The target was an LptE family protein.

Target sequence: MKRFFTAIMLLCIPVLLQNCKVNYSFTGISTDAETVSIQYFPSVAPLAPPTYSQAFTESLKDIFLQQTNIALVENNGELQFEGEIVGYNNAPVAVQGNEQAALNRLTITVNVRFTNTLNEEDNFEKRFSKFEDYESTASLKQVEDQLIEDINRQLTQDILQNAIGNW

Starting binder sequence: SLEMIAREAERLYEKYKGEMDEELRFYAREIVRSNQLAAMVVAKGGPEKNFEYLQKRLLRSMIEHYEKELENEAAAAQ

Predicted starting complex, target first:
């Protein structure tokens, strides 16, 4: 009971502000597309947490909300993203000699199929891989949420730049 | 402004999250994140469809979590 009352009260405050429209003509993006659809990225990585697919998919939508004025639609956007989580690997960082590894490395790899329906030359299918290191004395379970957040930020930034970034 | 409200909501969440139970923390975190993204969309003049997307996503997340809680309570009552 009290949990829904609190949630409802916090929800009502920000949704009524319509007076803050601002027209920006400069976005620094390389496309005229006005809509994007981002499908759920299922996982084929055996060790990925069950929540990772949702977390990554939402992170990709969020970077579009944050860094572009392209509208998210559920299907048939002018820009289209789909793919899979294909790697989730935790391993010690290799060292030479008799020294123990001080760090472990979590590496996440996603396969992305991008379609620009307005310019087929922009289309790609590419694997993106990013990692974060953590102290070998810490368990993955203790730090995993923070590592995933940092890795997803790197993955989604790289994906966005490859899809619509312009030099 | 919406941006100021979103920042204050985040500040309050971070200050009190240790005192929240798990269910309250889930809803508060979802609302704070949604408010932050909505404030960014409004501040840069983003399309209203993106604001609507955030509203729908938050509502769906809250409903799905509540339905899961009802299922757990029903199972425990057996």
């Amino acid at each position: 009971m009290k949990r829904f009352f609190t949630a409802i009260m916090l929800l009502c405050i920000p949704v009524l502000l319509q007076n803050c429209k601002v027209n920006y003509s400069f976005t620094g993006i390389s496309t005229d597309a006005e809509t994007v659809s981002i499908q759920y990225f299922p996982s084929v990585a055996p060790l990925a947490p069950p929540t990772y697919s949702q977390a990554f998919t939402e992170s990709l939508k969020d970077i579009f909300l944050q860094q572009t004025n392209i509208a998210l639609v559920e299907n048939n956007g002018e820009l289209q993203f789909e793919g899979e989580i294909v790697g989730y690997n935790n391993a010690p960082v290799a060292v030479q000699g008799n020294e123990q590894a001080a760090l472990n490395r979590l590496t996440i790899t996603v396969n992305v199929r991008f379609t620009n329906t307005l310019n087929e030359e922009d289309n790609f299918e590419k694997r993106f891989s990013k990692f974060e290191d953590y102290e070998s004395t810490a368990s993955l379970k203790q730090v995993e949420d923070q590592l995933i957040e940092d890795i997803n930020r790197q993955l989604t930034q790289d994906i966005l730049q490859n899809a619509i970034g312009n030099w | 402004s919406l941006e100021m409200i979103a920042r204050e909501a985040e500040r309050l969440y971070e200050k009190y999250k240790g005192e929240m139970d798990e269910e309250l923390r889930f809803y508060a975190r979802e609302i704070v994140r949604s408010n932050q993204l909505a404030a960014m969309v409004v501040a840069k003049g983003g399309p209203e469809k993106n604001f609507e997307y955030l509203q729908k996503r938050l509502l769906r997340s809250m409903i799905e979590h509540y339905e899961k809680e009802l299922e757990n309570e029903a199972a425990a009552a057996q």

All structures and effects on binding described here were computed, not measured.

The first trial made the binder changes S1L, K44W and N50V. The predicted affinity they conferred trailed that of the starting design by a wide margin. Binder S1 had made no steady contact, but K44 had hydrogen-bonded to the backbone of target L65 and T68, and N50 to that of target I70 and L72. Valine has no side-chain amide to make such bonds, which may have mattered. However, the variant could not be placed reliably on the target, and no single change could be blamed. The starting design remained the incumbent.

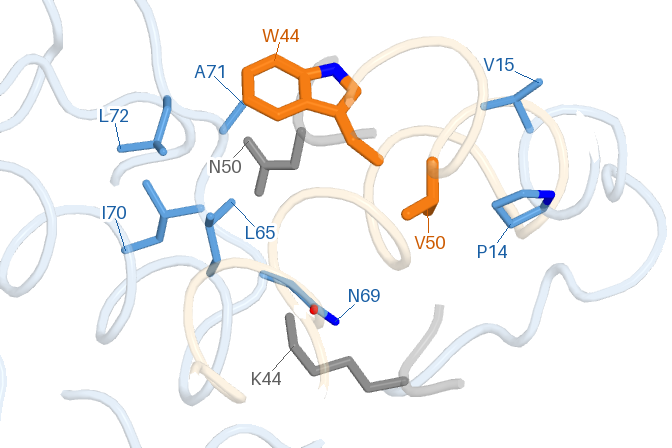
K44W and N50V overlaid on the earlier pose near target L65, N69, I70 and L72, with old side chains gray, new ones orange and target residues blue. These views use one predicted model apiece and draw its polar contacts as dashes; only those that persist from model to model count as bonds in the text.

Under E23D, I31M and K44I, predicted affinity held roughly steady. Binder position 23 stayed out of contact, and position 31 traded a light touch on target L11 for one on C12. Binder I44 still lay against target Q66 but lacked the lysine's hydrogen bonds, while binder R57 gained a salt bridge to target E58. The lysine's bonds thus appeared dispensable, or at least replaceable. The incumbent was kept.

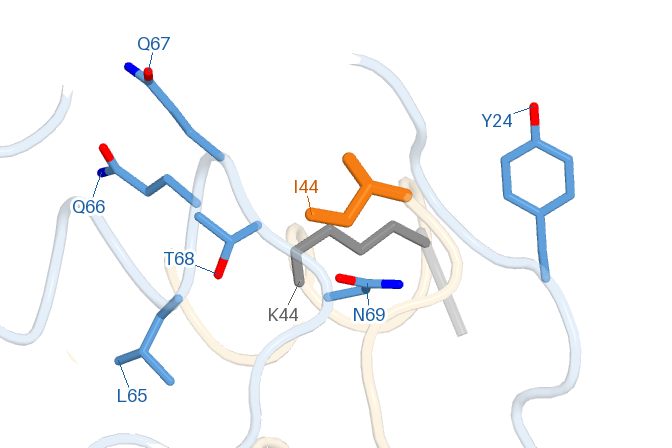
K44I beside target L65, Q66, T68 and N69.

What G18D, D21S and V42R did to modelled binding was strengthen it. Binder positions 18 and 21 had no steady contact before or after. In the binder's second helix, V42 had rested on target C20, whereas R42 only grazed target Q18. The contacts did not explain the gain, although arginine generally suits a helix better than valine does. All three changes entered the incumbent.

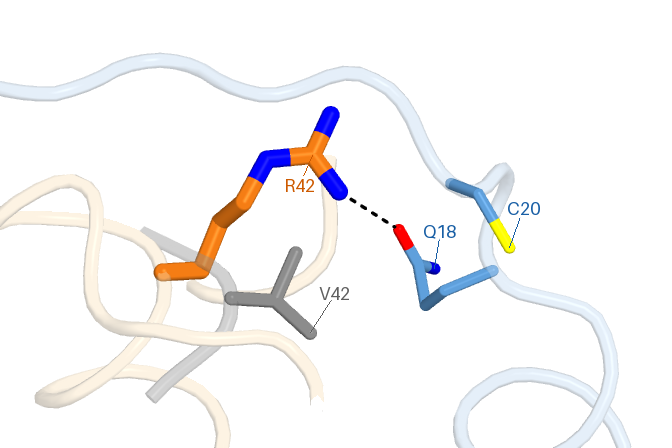
V42R with target Q18 and C20.

The next trial introduced I31K and M62S; relative to the incumbent, predicted binding was essentially unchanged. Binder position 31 went from brushing target M9 to lying against it, as lysine's long aliphatic stem allows, while the short serine at 62 gave up most of its contact with that residue. The pose shifted. Binder R25 gained a salt bridge to target D145 and binder F26 met target T51 and Q54, but binder V41 left target L65 and binder K44 lost contacts with target Q66 and N69. Gains and losses may have cancelled, and neither change was retained.

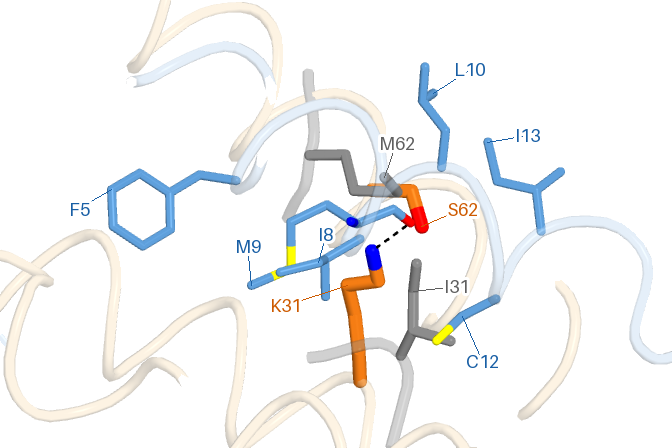
I31K and M62S near target I8, M9 and C12.

With L24M, N35L and R42V, computed binding came out weaker than for the incumbent. Binder position 24 remained out of contact, and position 35 lost its slight touch on target V15. In a shifted pose, the restored binder V42 merely grazed target N19. The decline was consistent with R42 having contributed to the earlier gain, but the accompanying changes left that unproven. The incumbent stood.

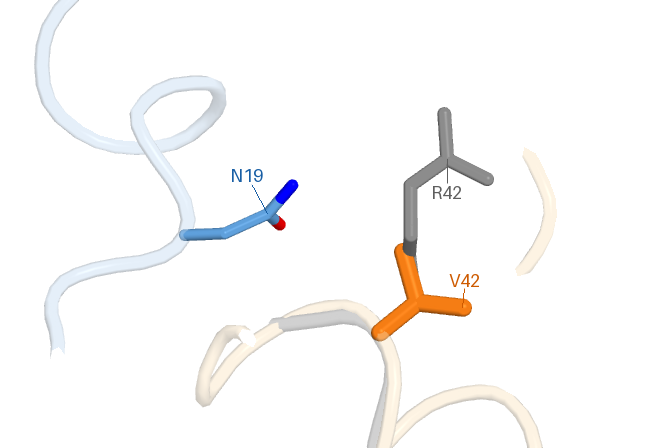
R42V near target N19, with the old binder overlaid on the new pose.

The affinity expected from A38V, K44Y and E48Y fell far short of the incumbent's. Binder A38 had lightly touched target V15, binder K44 had engaged target L65, Q66, T68 and N69, and binder E48 had no steady partner. A branched valine or a bulky tyrosine might have crowded the interface, but no dependable pose emerged to show it. The changes were discarded.

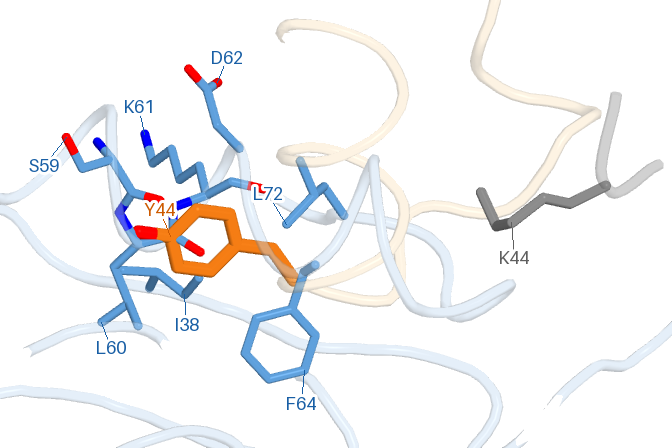
K44Y overlaid on the earlier pose, with target K61, D62, F64 and L72.

Under L24D, P47E and R57L, predicted affinity dropped steeply. Binder L24 had been out of contact, but P47, in a loop, had sat against target N69 and A71, and binder R57 had formed a salt bridge with target D62. Leucine cannot pair with a carboxylate, and glutamate lacks proline's rigid ring, so either loss could have contributed. The variant's placement was uncertain, and the incumbent remained.

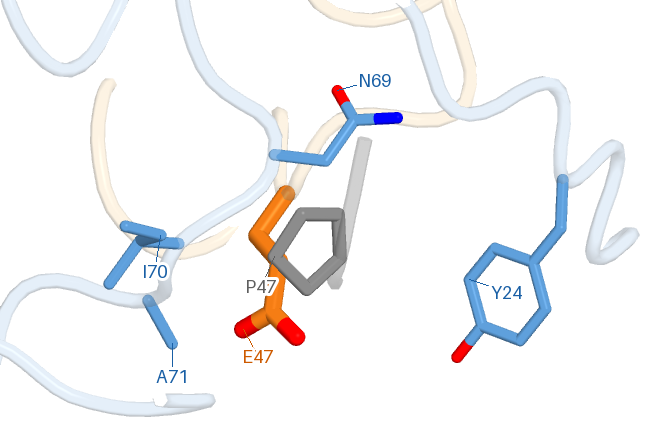
P47E overlaid on the earlier pose near target Y24, N69, I70 and A71.

The effect of R33T, N35L and K49I on modelled binding was to weaken it greatly. Binder R33 had also formed a salt bridge with target D62, while binder N35 had grazed target V15 and binder K49 had leaned on target A71. The new contacts could not be assigned. As in the preceding trial, removing a positive partner of target D62 was a plausible cause, though not an isolated one. Nothing was carried forward.

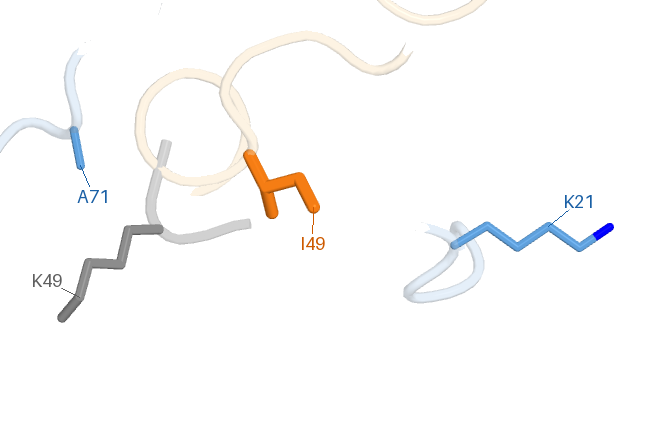
K49I overlaid on the earlier pose near target K21 and A71.

Next came I31K, E48H and M62L; against the incumbent, predicted binding deteriorated sharply. Binder I31 had brushed target M9, binder M62 had rested on it, and binder E48 had no steady contact. Since K31 had been tolerated alongside S62, suspicion fell on the branched leucine, the lost charge at 48, or the combination. Without a reliable pose the contacts could not settle the matter, and the incumbent was kept.

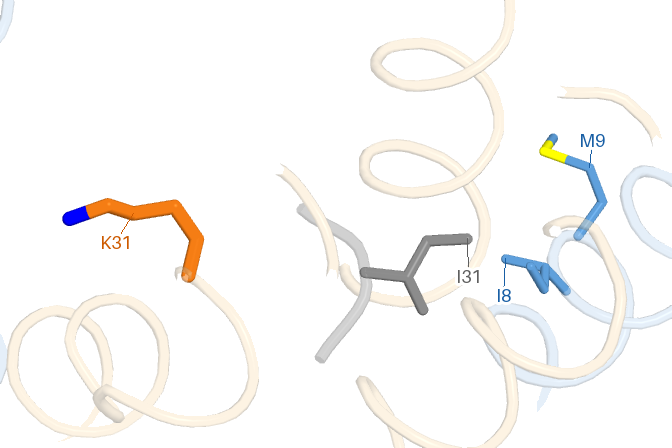
I31K overlaid on the earlier pose beside target I8 and M9.

With L37H, K44H and M62V, computed binding came out far weaker than for the incumbent. Binder L37 had lain against target D62 and Q66, next to the stretch held by binder K44, and binder M62 against target M9. A polar ring at 37 and a shorter side chain at 62 might have disturbed both patches, but the modelled arrangement was too uncertain to confirm this. The variant was set aside.

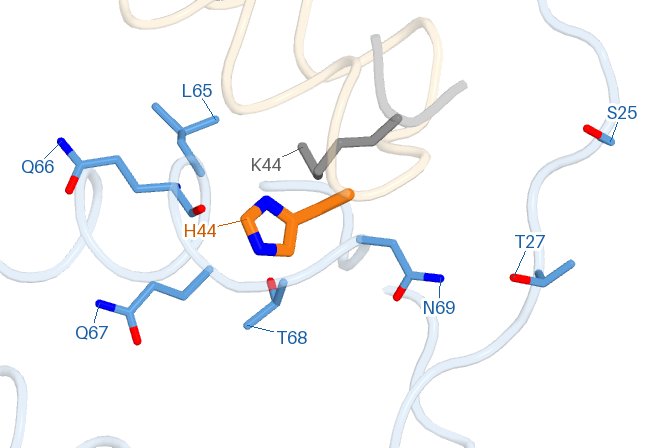
K44H among target S25, L65, Q66, T68 and N69.

The predicted affinity conferred by A43R and F51A exceeded that of the incumbent. Neither binder position had made steady contact, and afterward only A51 did so much as graze the target, at Y24. The pose shifted, however. Binder L2 met target V15 and binder I5 met target L11 and V15, while binder V41 lost target L65 and binder K44 lost target Q66 and N69. The benefit may therefore have been indirect, arising from new nonpolar contact along the binder's first helix. Both changes joined the incumbent.

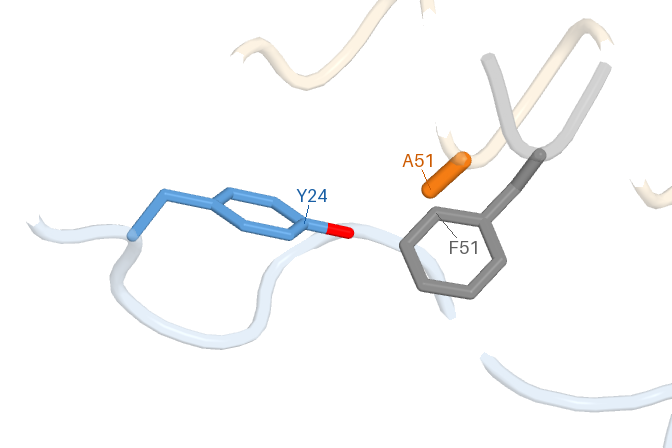
F51A beside target Y24.

Under G46H and Y66F, expected affinity went far down. Binder G46 had lain in a loop just touching target Y24, F26 and N69, and binder Y66 had rested on target F5. Phenylalanine keeps the aromatic ring, whereas histidine adds bulk and restricts the backbone where glycine had left it free. The loop change thus seemed the likelier cause, although no trustworthy pose supported that inference. Neither change was kept.

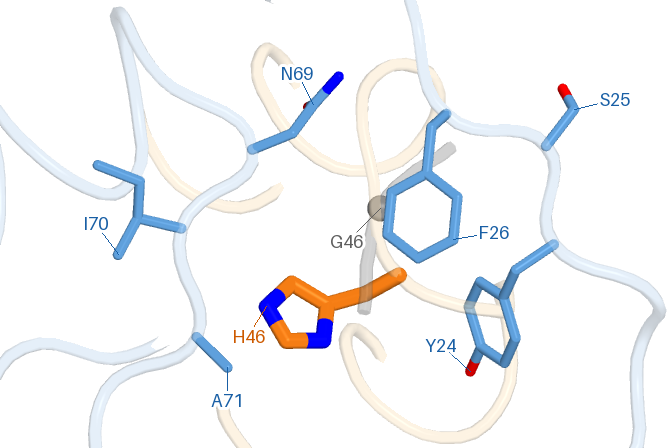
G46H overlaid on the earlier pose near target Y24, F26 and N69.

What K44N, N50M and A51Q did to predicted binding was weaken it severely. Binder K44 had no steady contact in this incumbent, and binder A51 only brushed target Y24, but binder N50 still hydrogen-bonded to the backbone of target I70 and L72. Methionine, like valine earlier, could not reproduce those amide bonds. This strengthened the case for asparagine, though the variant had other changes and could not be positioned with confidence. The incumbent stood.

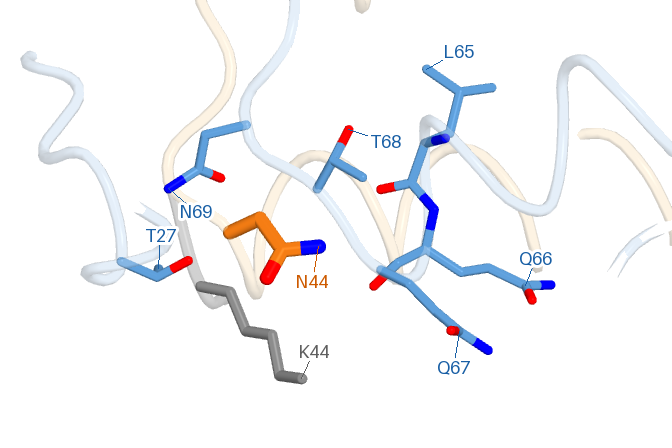
K44N overlaid on the earlier pose near target L65, Q66, T68 and N69.

Another trial combined L24E, N35L and H65F; relative to the incumbent, modelled binding improved. Binder E24 reached target M1, where leucine had made no steady contact. Binder L35 settled against target C12 and V15, which asparagine had only grazed, and binder F65 covered target F5 as well as the F4 that histidine had touched. Elsewhere, binder M20 met target M1 and binder Y53 hydrogen-bonded to target K61, while binder L12 left target I8. Nonpolar side chains plausibly suited this hydrophobic target helix, but N35L had also appeared in two variants predicted to be weaker and could not take the credit alone. All three changes were adopted.

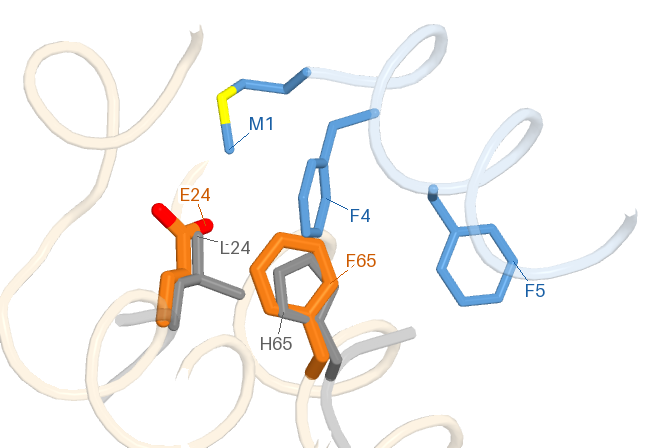
H65F and L24E with target M1, F4 and F5.

With E19M and R25N, predicted binding came out weaker than for the incumbent. Binder position 19 only skimmed target M1 in either form. Binder R25 had formed a salt bridge with target D145, which the shorter, neutral asparagine scarcely reached. Binder Y53 also lost its hydrogen bond to target K61, and binder E30 came against the like-charged target E58. A poorer charge match was a reasonable explanation, and the changes were dropped.

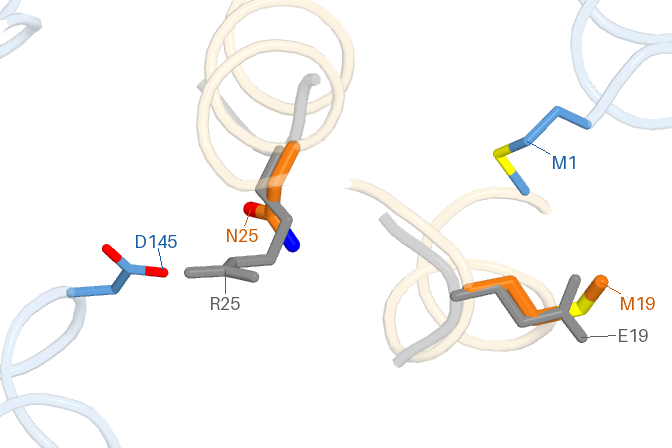
R25N and E19M with target D145 and M1.

The best design overall carried G18D, D21S, L24E, N35L, V42R, A43R, F51A and H65F, and was predicted to bind far better than the starting design.

Final binder sequence: SLEMIAREAERLYEKYKDEMSEEERFYAREIVRSLQLAAMVRRKGGPEKNAEYLQKRLLRSMIEFYEKELENEAAAAQ

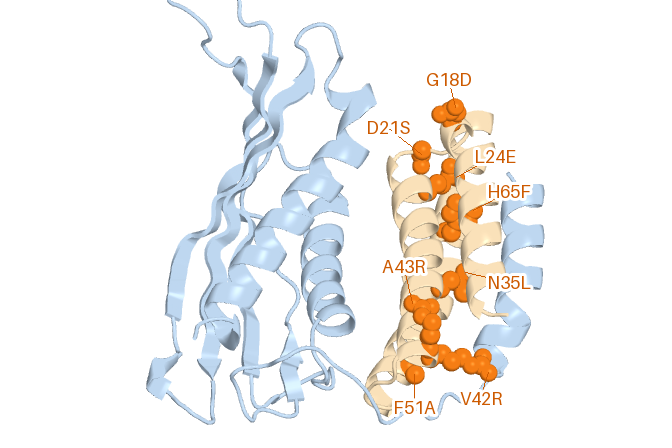
The final complex, with the target pale blue, the binder pale orange and side chains that differ from the start as orange spheres.

The predictions favored a binder that offered nonpolar surface to the target's hydrophobic N-terminal helix. Aliphatic side chains at binder positions 2, 5, 31, 35 and 58, with methionine at 62, covered target residues from I8 to L16, and aromatic rings at binder 16, 65 and 66 met target F4 or F5. The target's acidic residues were matched by arginine, with binder R33 and R57 at target D62, binder R57 and R60 at target E58, and binder R25 and R29 at target D145. Around target L65 to V73, the favored design kept binder L37, P47, K49 and Y53 for close packing and the amide of N50 for hydrogen bonds to the target backbone.

The predictions argued against removing the binder arginines at 25, 33 or 57, making position 50 nonpolar, or altering the loop at G46 and P47. Binder position 44 tolerated isoleucine, whereas every variant with a ring or an asparagine there fared far worse. Because each trial combined changes, these preferences remained inferences about the individual positions.